# Editing a helical minibinder against a family 4 glycosyltransferase

The target is a glycosyltransferase family 4 protein from a Gammaproteobacteria bacterium, possibly a single domain of it.

Target sequence: MERLLVTSDLRAIAVGRLVPVKRFDVLIQAWKHIPNHISIVGAGPERLRLETLVANLGLQDRVNFLGERSDVQDLFTDHQMLVATSEREGFGYVFLEALQANLVVISTATGIAADLIPNEYLIDPLSVANVSLTVNRTLRDFERAKQDFESVWIQAGDMTVKKMVTETFATYQDTLTQRNSFKKSR

Starting binder, 91 residues: MSKKERKRMERRFRELVRLYIEMLKLAPEIHRQIEEEIRELEEDEDDDEDKEEELKELKELLKDFKEHFEDNVEFFKNRLKWYKRKLEEDR

In silico complex, binder last:
């Protein structure tokens, strides 16, 4: 009784540009095996292909494309979990925002997710099976997931977008400077 | 929302605008620097065995940077729209 009410009411959200590197195709295929609702926020050239995939899999009742939204912070209040399947992620500001909104985050091990997210919630390697397994395991004991994220939420609360932008751009600049130094020091 | 909440939102909005402008200034410079490194390496006549691997790494860095920049632009634009809407609704 208690388990059914909590688990079936849990809602997932995915946020990002609808481009191939974000691998929403894997996310949608995995949702074949996940009964919960997921909102997909974003726009991009993959939109039609992804909508067709949802229709072909019969998932229209629980996979909802919201388009590009400027109110993601408001949307987080209606969701409990963010899921990300990107092959490559740079800054990951959406992850920071989700963590600051006390969402559980399941993500591929890219960007800041590799540093902040407990290993049980990292998808590695990316596959339909690993996404389904990780999401369903998390949903089955969501109170345990919240406990695992308590320290992560505190850590995210101390972070700022300014710091992330500054540090990440500095990383690119340092990489370029090191390469120039090697070339000049032969 | 309260007067204090409105002032806090206005401050966050201005801070986000400054960060976006700073990003728009820095990103083209980094993009250009990566492209210059690629061009210089392609024009280098040395038969260094590592040249092909270095080119691959630089091209991957550029691809990573472009994806990152596009994600940033979308993030900032949408968050700035959100703040504008909230402040207008509170008028």
């Amino acid at each position: 009784m208690e388990r059914l009410l909590v688990t079936s009411d849990l809602r997932a959200i995915a946020v990002g540009r609808l481009v191939p590197v974000k691998r929403f195709d894997v996310l949608i295929q995995a949702w074949k095996h996940i009964p919960n609702h997921i909102s997909i926020v974003g726009a991009g050239p993959e939109r039609l292909r992804l909508e067709t995939l949802v229709a072909n899999l019969g998932l229209q009742d629980r996979v909802n494309f919201l388009g590009e939204r400027s109110d993601v912070q408001d949307l987080f209040t209606d969701h409990q979990m963010l899921v990300a399947t990107s092959e490559r992620e740079g800054f990951g500001y959406v992850f920071l925002e989700a963590l600051q909104a006390n969402l559980v985050v399941i993500s591929t091990a890219t960007g800041i997710a590799a540093d902040l997210i407990p290993n049980e919630y990292l998808i590695d390697p990316l596959s339909v099976a690993n996404v389904s397994l990780t999401v369903n395991r998390t949903l089955r004991d969501f109170e345990r997931a919240k406990q695992d994220f308590e320290s992560v939420w505190i850590q995210a609360g101390d972070m700022t977008v300014k710091k992330m932008v500054t540090e990440t751009f500095a990383t690119y600049q340092d990489t370029l400077t090191q390469r120039n130094s090697f070339k000049k020091s032969r | 929302m309260s007067k204090k909440e409105r002032k806090r939102m206005e401050r966050r909005f201005r801070e986000l605008v400054r960060l976006y402008i700073e990003m728009l200034k820095l990103a083209p410079e980094i993009h250009r620097q990566i492209e210059e490194e690629i061009r210089e390496l392609e024009e280098d006549e040395d038969d260094d065995e590592d040249k092909e691997e270095e080119l691959k790494e630089l091209k991957e860095l550029l691809k990573d940077f472009k994806e990152h920049f596009e994600d940033n632009v979308e993030f900032f634009k949408n968050r700035l729209k959100w703040y504008k809407r909230k402040l207008e609704e509170d008028r």

The binder meets the site with two helices. Helix 1 lies along a target helix bearing Val161, Phe169, Tyr172 and Leu176. Helix 2 runs from the target's Arg179 past Tyr172, the loop residues Arg88 and Arg17, and Tyr93, to a polar patch spanning Ser70 to Asp74.

Every structure and outcome here is computed, so each verdict reflects a predicted interface rather than a laboratory measurement. Edits always refer to the binder, and each mutant is built on and compared with the best design so far.

## 1. F65W

Phe65, on helix 2, packs against the target's Tyr172. Tryptophan is predicted to be tolerated here. The larger ring also reaches the target's Phe169, so there seems to be room for it, but the extra contact brings no clear gain. Phe65 stays.

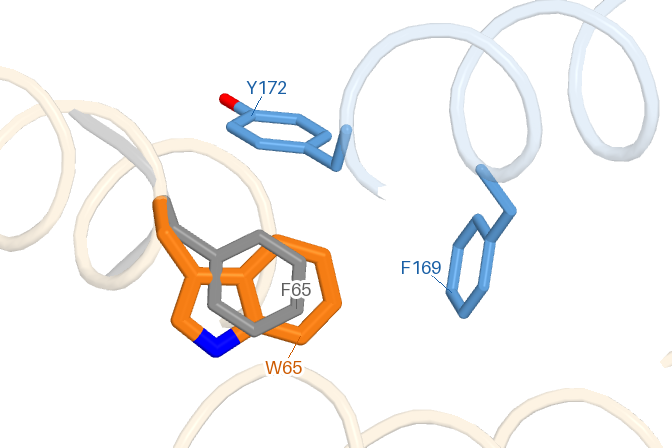
F65W beside the target's Phe169 and Tyr172, with the old side chain gray, the new one orange and target residues blue. These views use one predicted model apiece and draw its polar contacts as dashes; only those that persist from model to model count as bonds in the text.

## 2. E74I

Glu74, on helix 2, rests against the target's Arg17, close to the target's Glu68. The edit is predicted to be advantageous and is carried forward. Isoleucine still packs on Arg17 but no longer puts a negative charge near Glu68. Relieving that repulsion is the likely benefit, even though binder Glu54 loses its salt bridge to the target's Arg179.

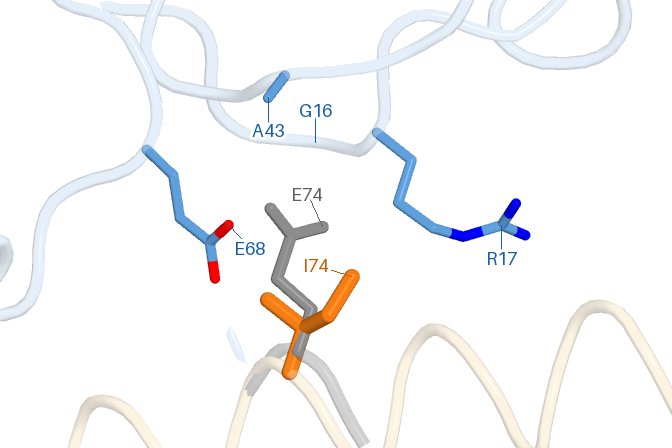
E74I with the target's Arg17 and Glu68.

## 3. E67W

In the best design so far, Glu67 on helix 2 makes a backbone hydrogen bond with the target's Arg17 and a salt bridge with its Arg88. This mutant is predicted to be damaging, and Glu67 stays. Tryptophan packs on the target's Arg17, Val19 and Val21 but loses both polar links. Between two arginines, an acid appears more useful than a large ring.

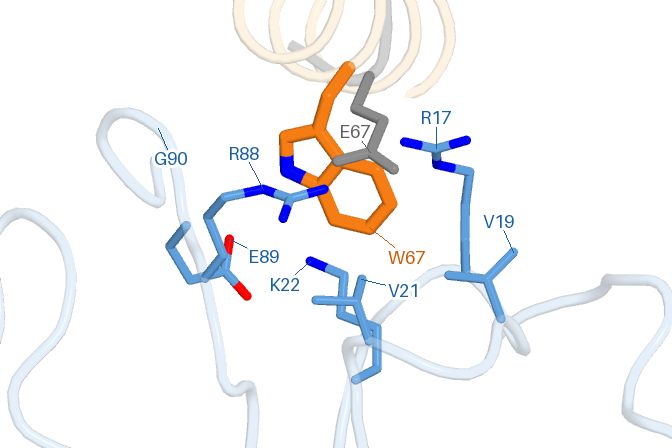
E67W among the target's Arg17, Val19, Val21 and Arg88.

## 4. Q33N/E40K

On helix 1, Gln33 packs on the target's Leu176, and Glu40 pairs with its Lys183. Together the edits are predicted to be tolerated, but they are not kept. Asn33 only grazes the target's Gln173 and Leu176, and Lys40 finds no stable partner. The original contacts at this edge of the site probably contribute little.

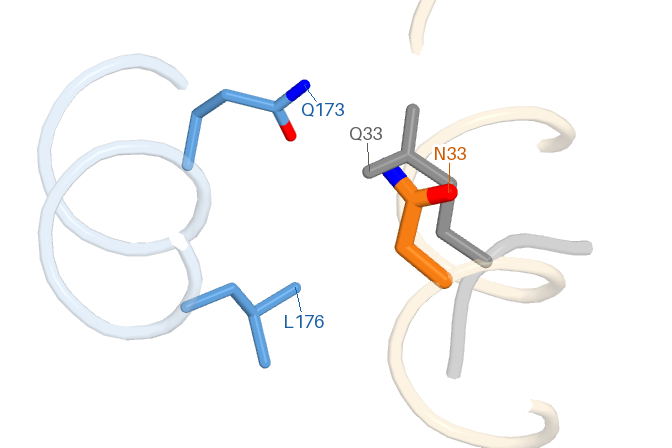
Q33N near the target's Gln173 and Leu176.

## 5. I30L/W82L

Ile30, on helix 1, touches the target's Phe169, Tyr172 and Gln173. Trp82, on helix 2, covers the target's Ser70, Asp71, Gln73 and Asp74, hydrogen bonding to the last. The pair is predicted to be damaging and is dropped. Leu30 keeps the same partners, whereas Leu82 reaches only Ser70 and Asp71. Losing the broad ring and its hydrogen bond is a plausible cause, though neither edit is tested alone.

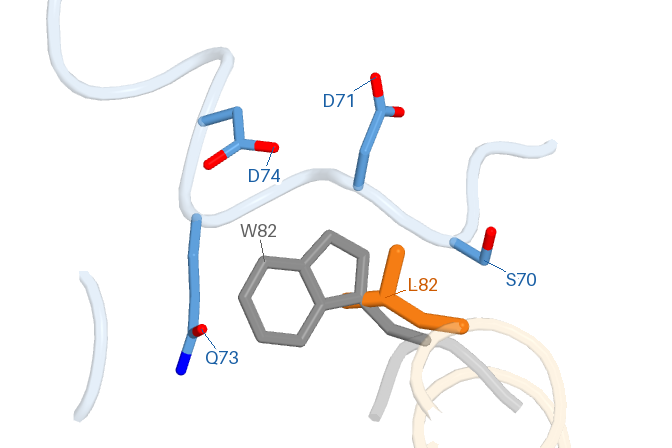
W82L against the target's Ser70, Asp71, Gln73 and Asp74.

## 6. H68D

His68, on helix 2, packs on the target's Glu89 and Gly90 and hydrogen bonds to the Gly90 backbone and Tyr172. Aspartate is predicted to be advantageous, and it joins the best design so far. It keeps a hydrogen bond to Tyr172, packs on the target's Phe91 and forms a salt bridge with its Arg88. That new charge pairing may explain the gain.

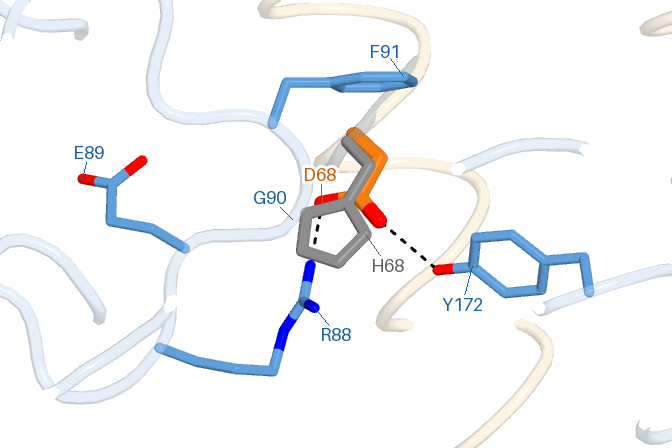
H68D with the target's Arg88, Gly90, Phe91 and Tyr172.

## 7. N72S

Asn72, on helix 2, touches the target's Phe91 and Tyr93 and hydrogen bonds to the tyrosine. The change is predicted to be advantageous and is kept. Serine preserves the hydrogen bond and packs on the target's Tyr93 and Phe169. A smaller polar group may fit better among these rings, although the contacts alone do not settle the reason.

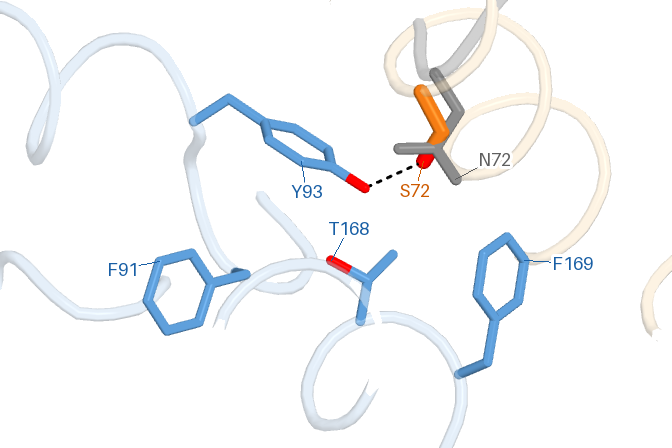
N72S among the target's Phe91, Tyr93 and Phe169.

## 8. E70V

Glu70, on helix 2, packs on the target's Arg17 and forms a salt bridge with it. Valine is predicted to be tolerated, with no clear gain, so Glu70 remains. The packing survives, but the bridge disappears, as does the one from binder Glu67 to Arg17. These charge pairs seem dispensable, or are offset by small packing gains elsewhere.

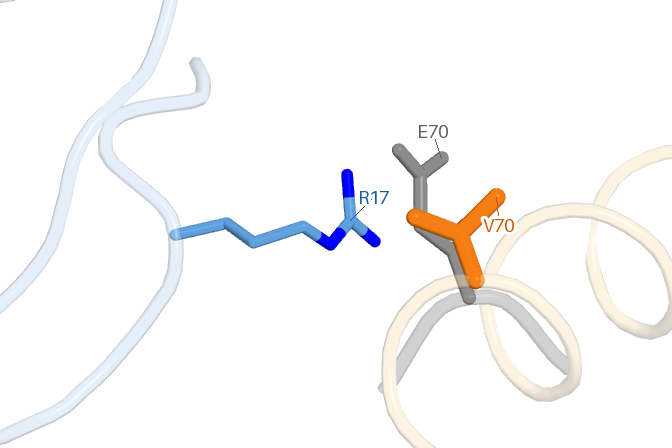
E70V next to the target's Arg17.

## 9. L61M

Leu61, on helix 2, packs on the target's Tyr172. The edit to methionine is predicted to be tolerated and is not adopted. The longer side chain also reaches the target's Thr175 and Leu176, but covering more surface here apparently adds little.

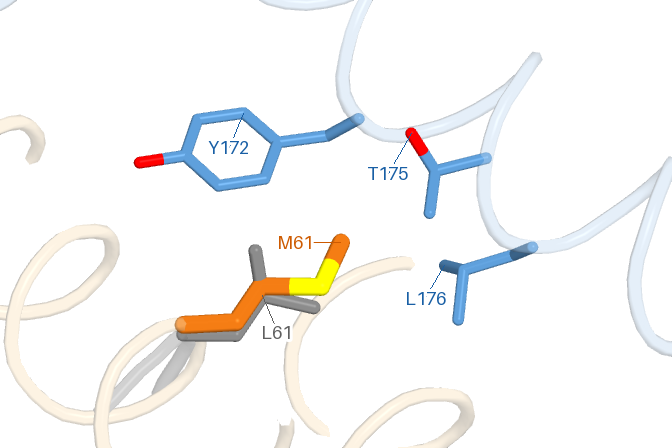
L61M with the target's Tyr172, Thr175 and Leu176.

## 10. F69P/I74T

On helix 2, Phe69 just brushes the target's Phe169, while Ile74 packs on its Arg17. This mutant is predicted to be severely damaging and is discarded. No reliable binding arrangement emerges, so there are no new contacts to interpret. Proline lacks the backbone NH that a helix needs and could disrupt helix 2, but its effect cannot be separated from that of Thr74.

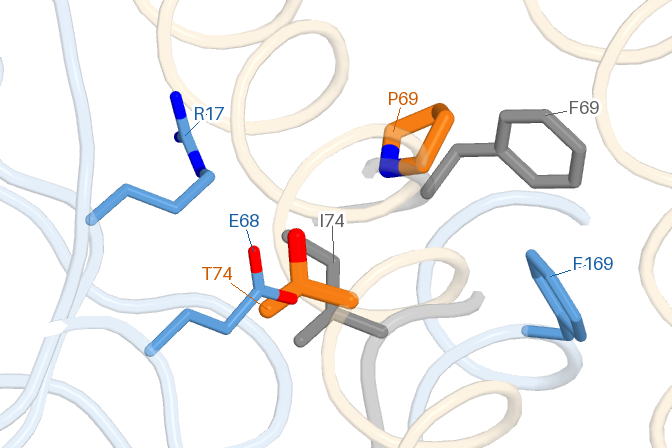
F69P/I74T with the target's Arg17, Glu68 and Phe169.

## 11. F75D

Phe75, on helix 2, packs against the target's Tyr93, Glu97 and Val161. Aspartate is predicted to be severely damaging, so Phe75 stays. Asp75 makes only faint contact with Tyr93, and binder Ser72 loses its hydrogen bond to that residue. The edit probably leaves a largely hydrophobic patch unfilled while bringing a negative charge toward Glu97.

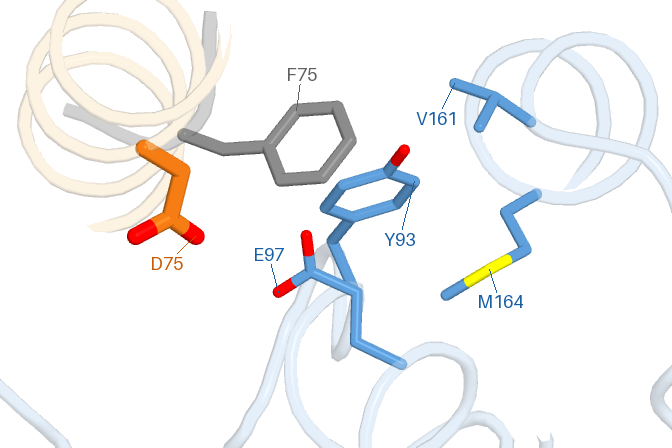
F75D facing the target's Tyr93, Glu97 and Val161.

## 12. L61A

This edit returns to Leu61, which rests on the target's Tyr172. Alanine is predicted to be tolerated, though leucine is retained. The methyl group hardly reaches Tyr172. Since neither lengthening nor trimming the side chain matters much, position 61 seems to carry little of the interface.

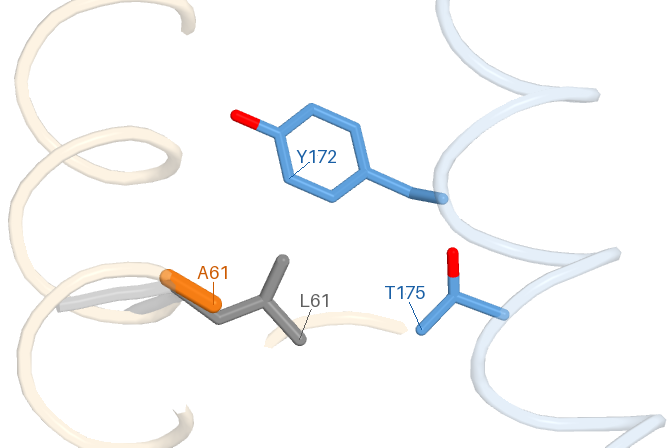
L61A near the target's Tyr172 and Thr175.

## 13. M23F/I30M

On helix 1, Met23 packs on the target's Val165 and Phe169, and Ile30 on its Phe169, Tyr172 and Gln173. The combination is predicted to be advantageous, and both edits are carried forward. Phe23 sits against the target's Phe91 and Phe169, while Met30 keeps the partners of Ile30. Binder Gln33 gains a hydrogen bond to Gln173, and two salt bridges to the target's Lys183 are lost. Better packing among the aromatic rings may be responsible, but neither edit can take the credit alone.

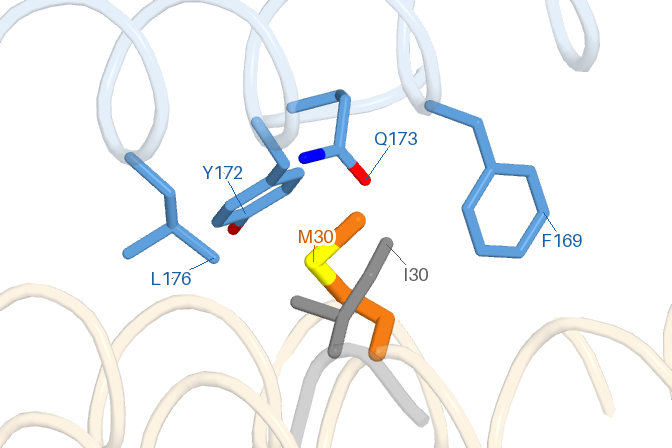
I30M against the target's Phe169, Tyr172, Gln173 and Leu176.

## 14. D64N

Asp64, on helix 2, forms a salt bridge with the target's Arg88 and a backbone hydrogen bond with its Tyr172. Asparagine is predicted to be tolerated and is not kept. Only packing on Arg88 remains. Binder Asp68 also pairs with that arginine, which may make a second acid redundant.

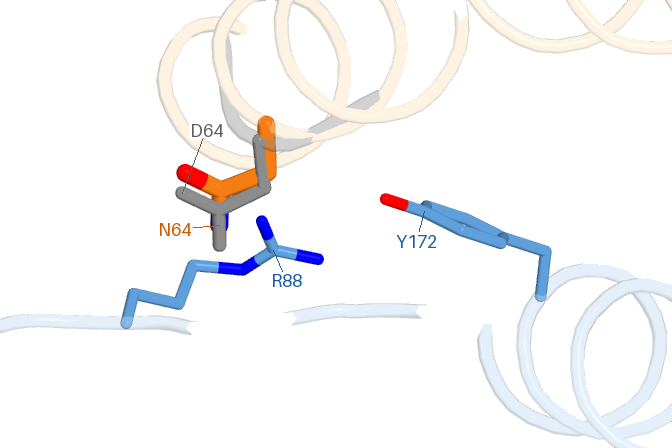
D64N with the target's Arg88 and Tyr172.

## 15. F75W

Here the edit is to Phe75, which contacts the target's Tyr93, Glu97 and Val161. Tryptophan is predicted to be tolerated, leaving the best design so far unchanged. It retains all three partners and adds a hydrogen bond to Glu97. Set beside F75D, this suggests that the patch needs a large nonpolar surface, which either ring supplies.

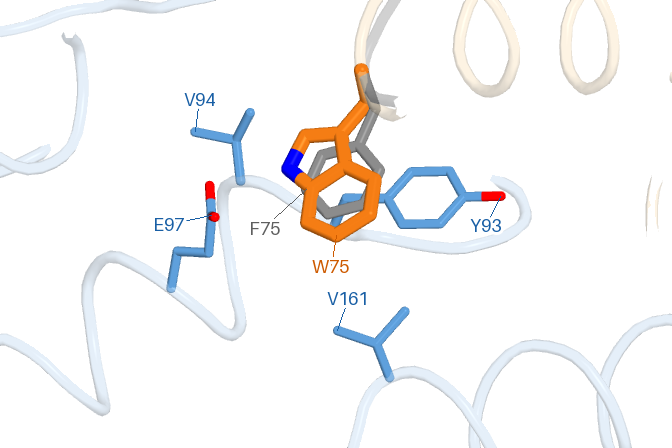
F75W against the target's Tyr93, Glu97 and Val161.

## The final design

The best design overall is mutant 13, carrying M23F/I30M/H68D/N72S/E74I. It is predicted to be far better than the start, with a confidently modelled interface.

Final sequence: MSKKERKRMERRFRELVRLYIEFLKLAPEMHRQIEEEIRELEEDEDDDEDKEEELKELKELLKDFKEDFEDSVIFFKNRLKWYKRKLEEDR

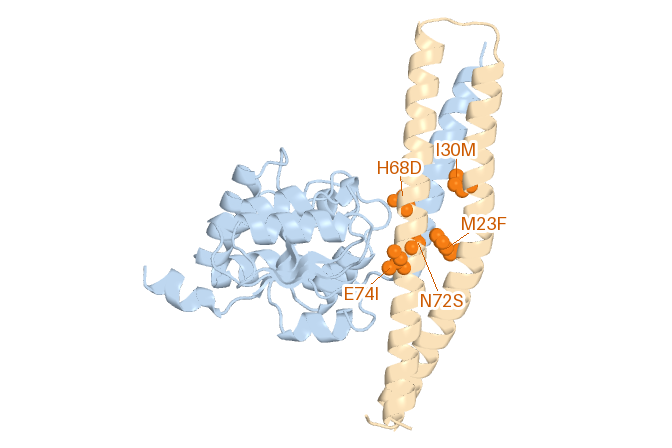
The final complex, with the target pale blue, the binder pale orange and side chains that differ from the start as orange spheres.

## What this target wants

The predictions favor an aromatic ring at binder position 75, against the target's Tyr93 and Val161. They also favor Phe23 with Met30, as a pair, around the target's Phe169. Trp82 is probably worth keeping over the target's Ser70 to Asp74 patch, though that evidence comes from a double edit.

In the middle of helix 2, the predictions favor aspartate at 68 for the target's Arg88 and Tyr172, serine at 72 for its Tyr93, and isoleucine over glutamate at 74, near its Glu68. Positions 33, 40, 61, 64, 65 and 70 accept the substitutions tried without clear gain.

The computed results argue against aspartate at 75, against replacing Glu67 with tryptophan and, less directly, against proline within helix 2.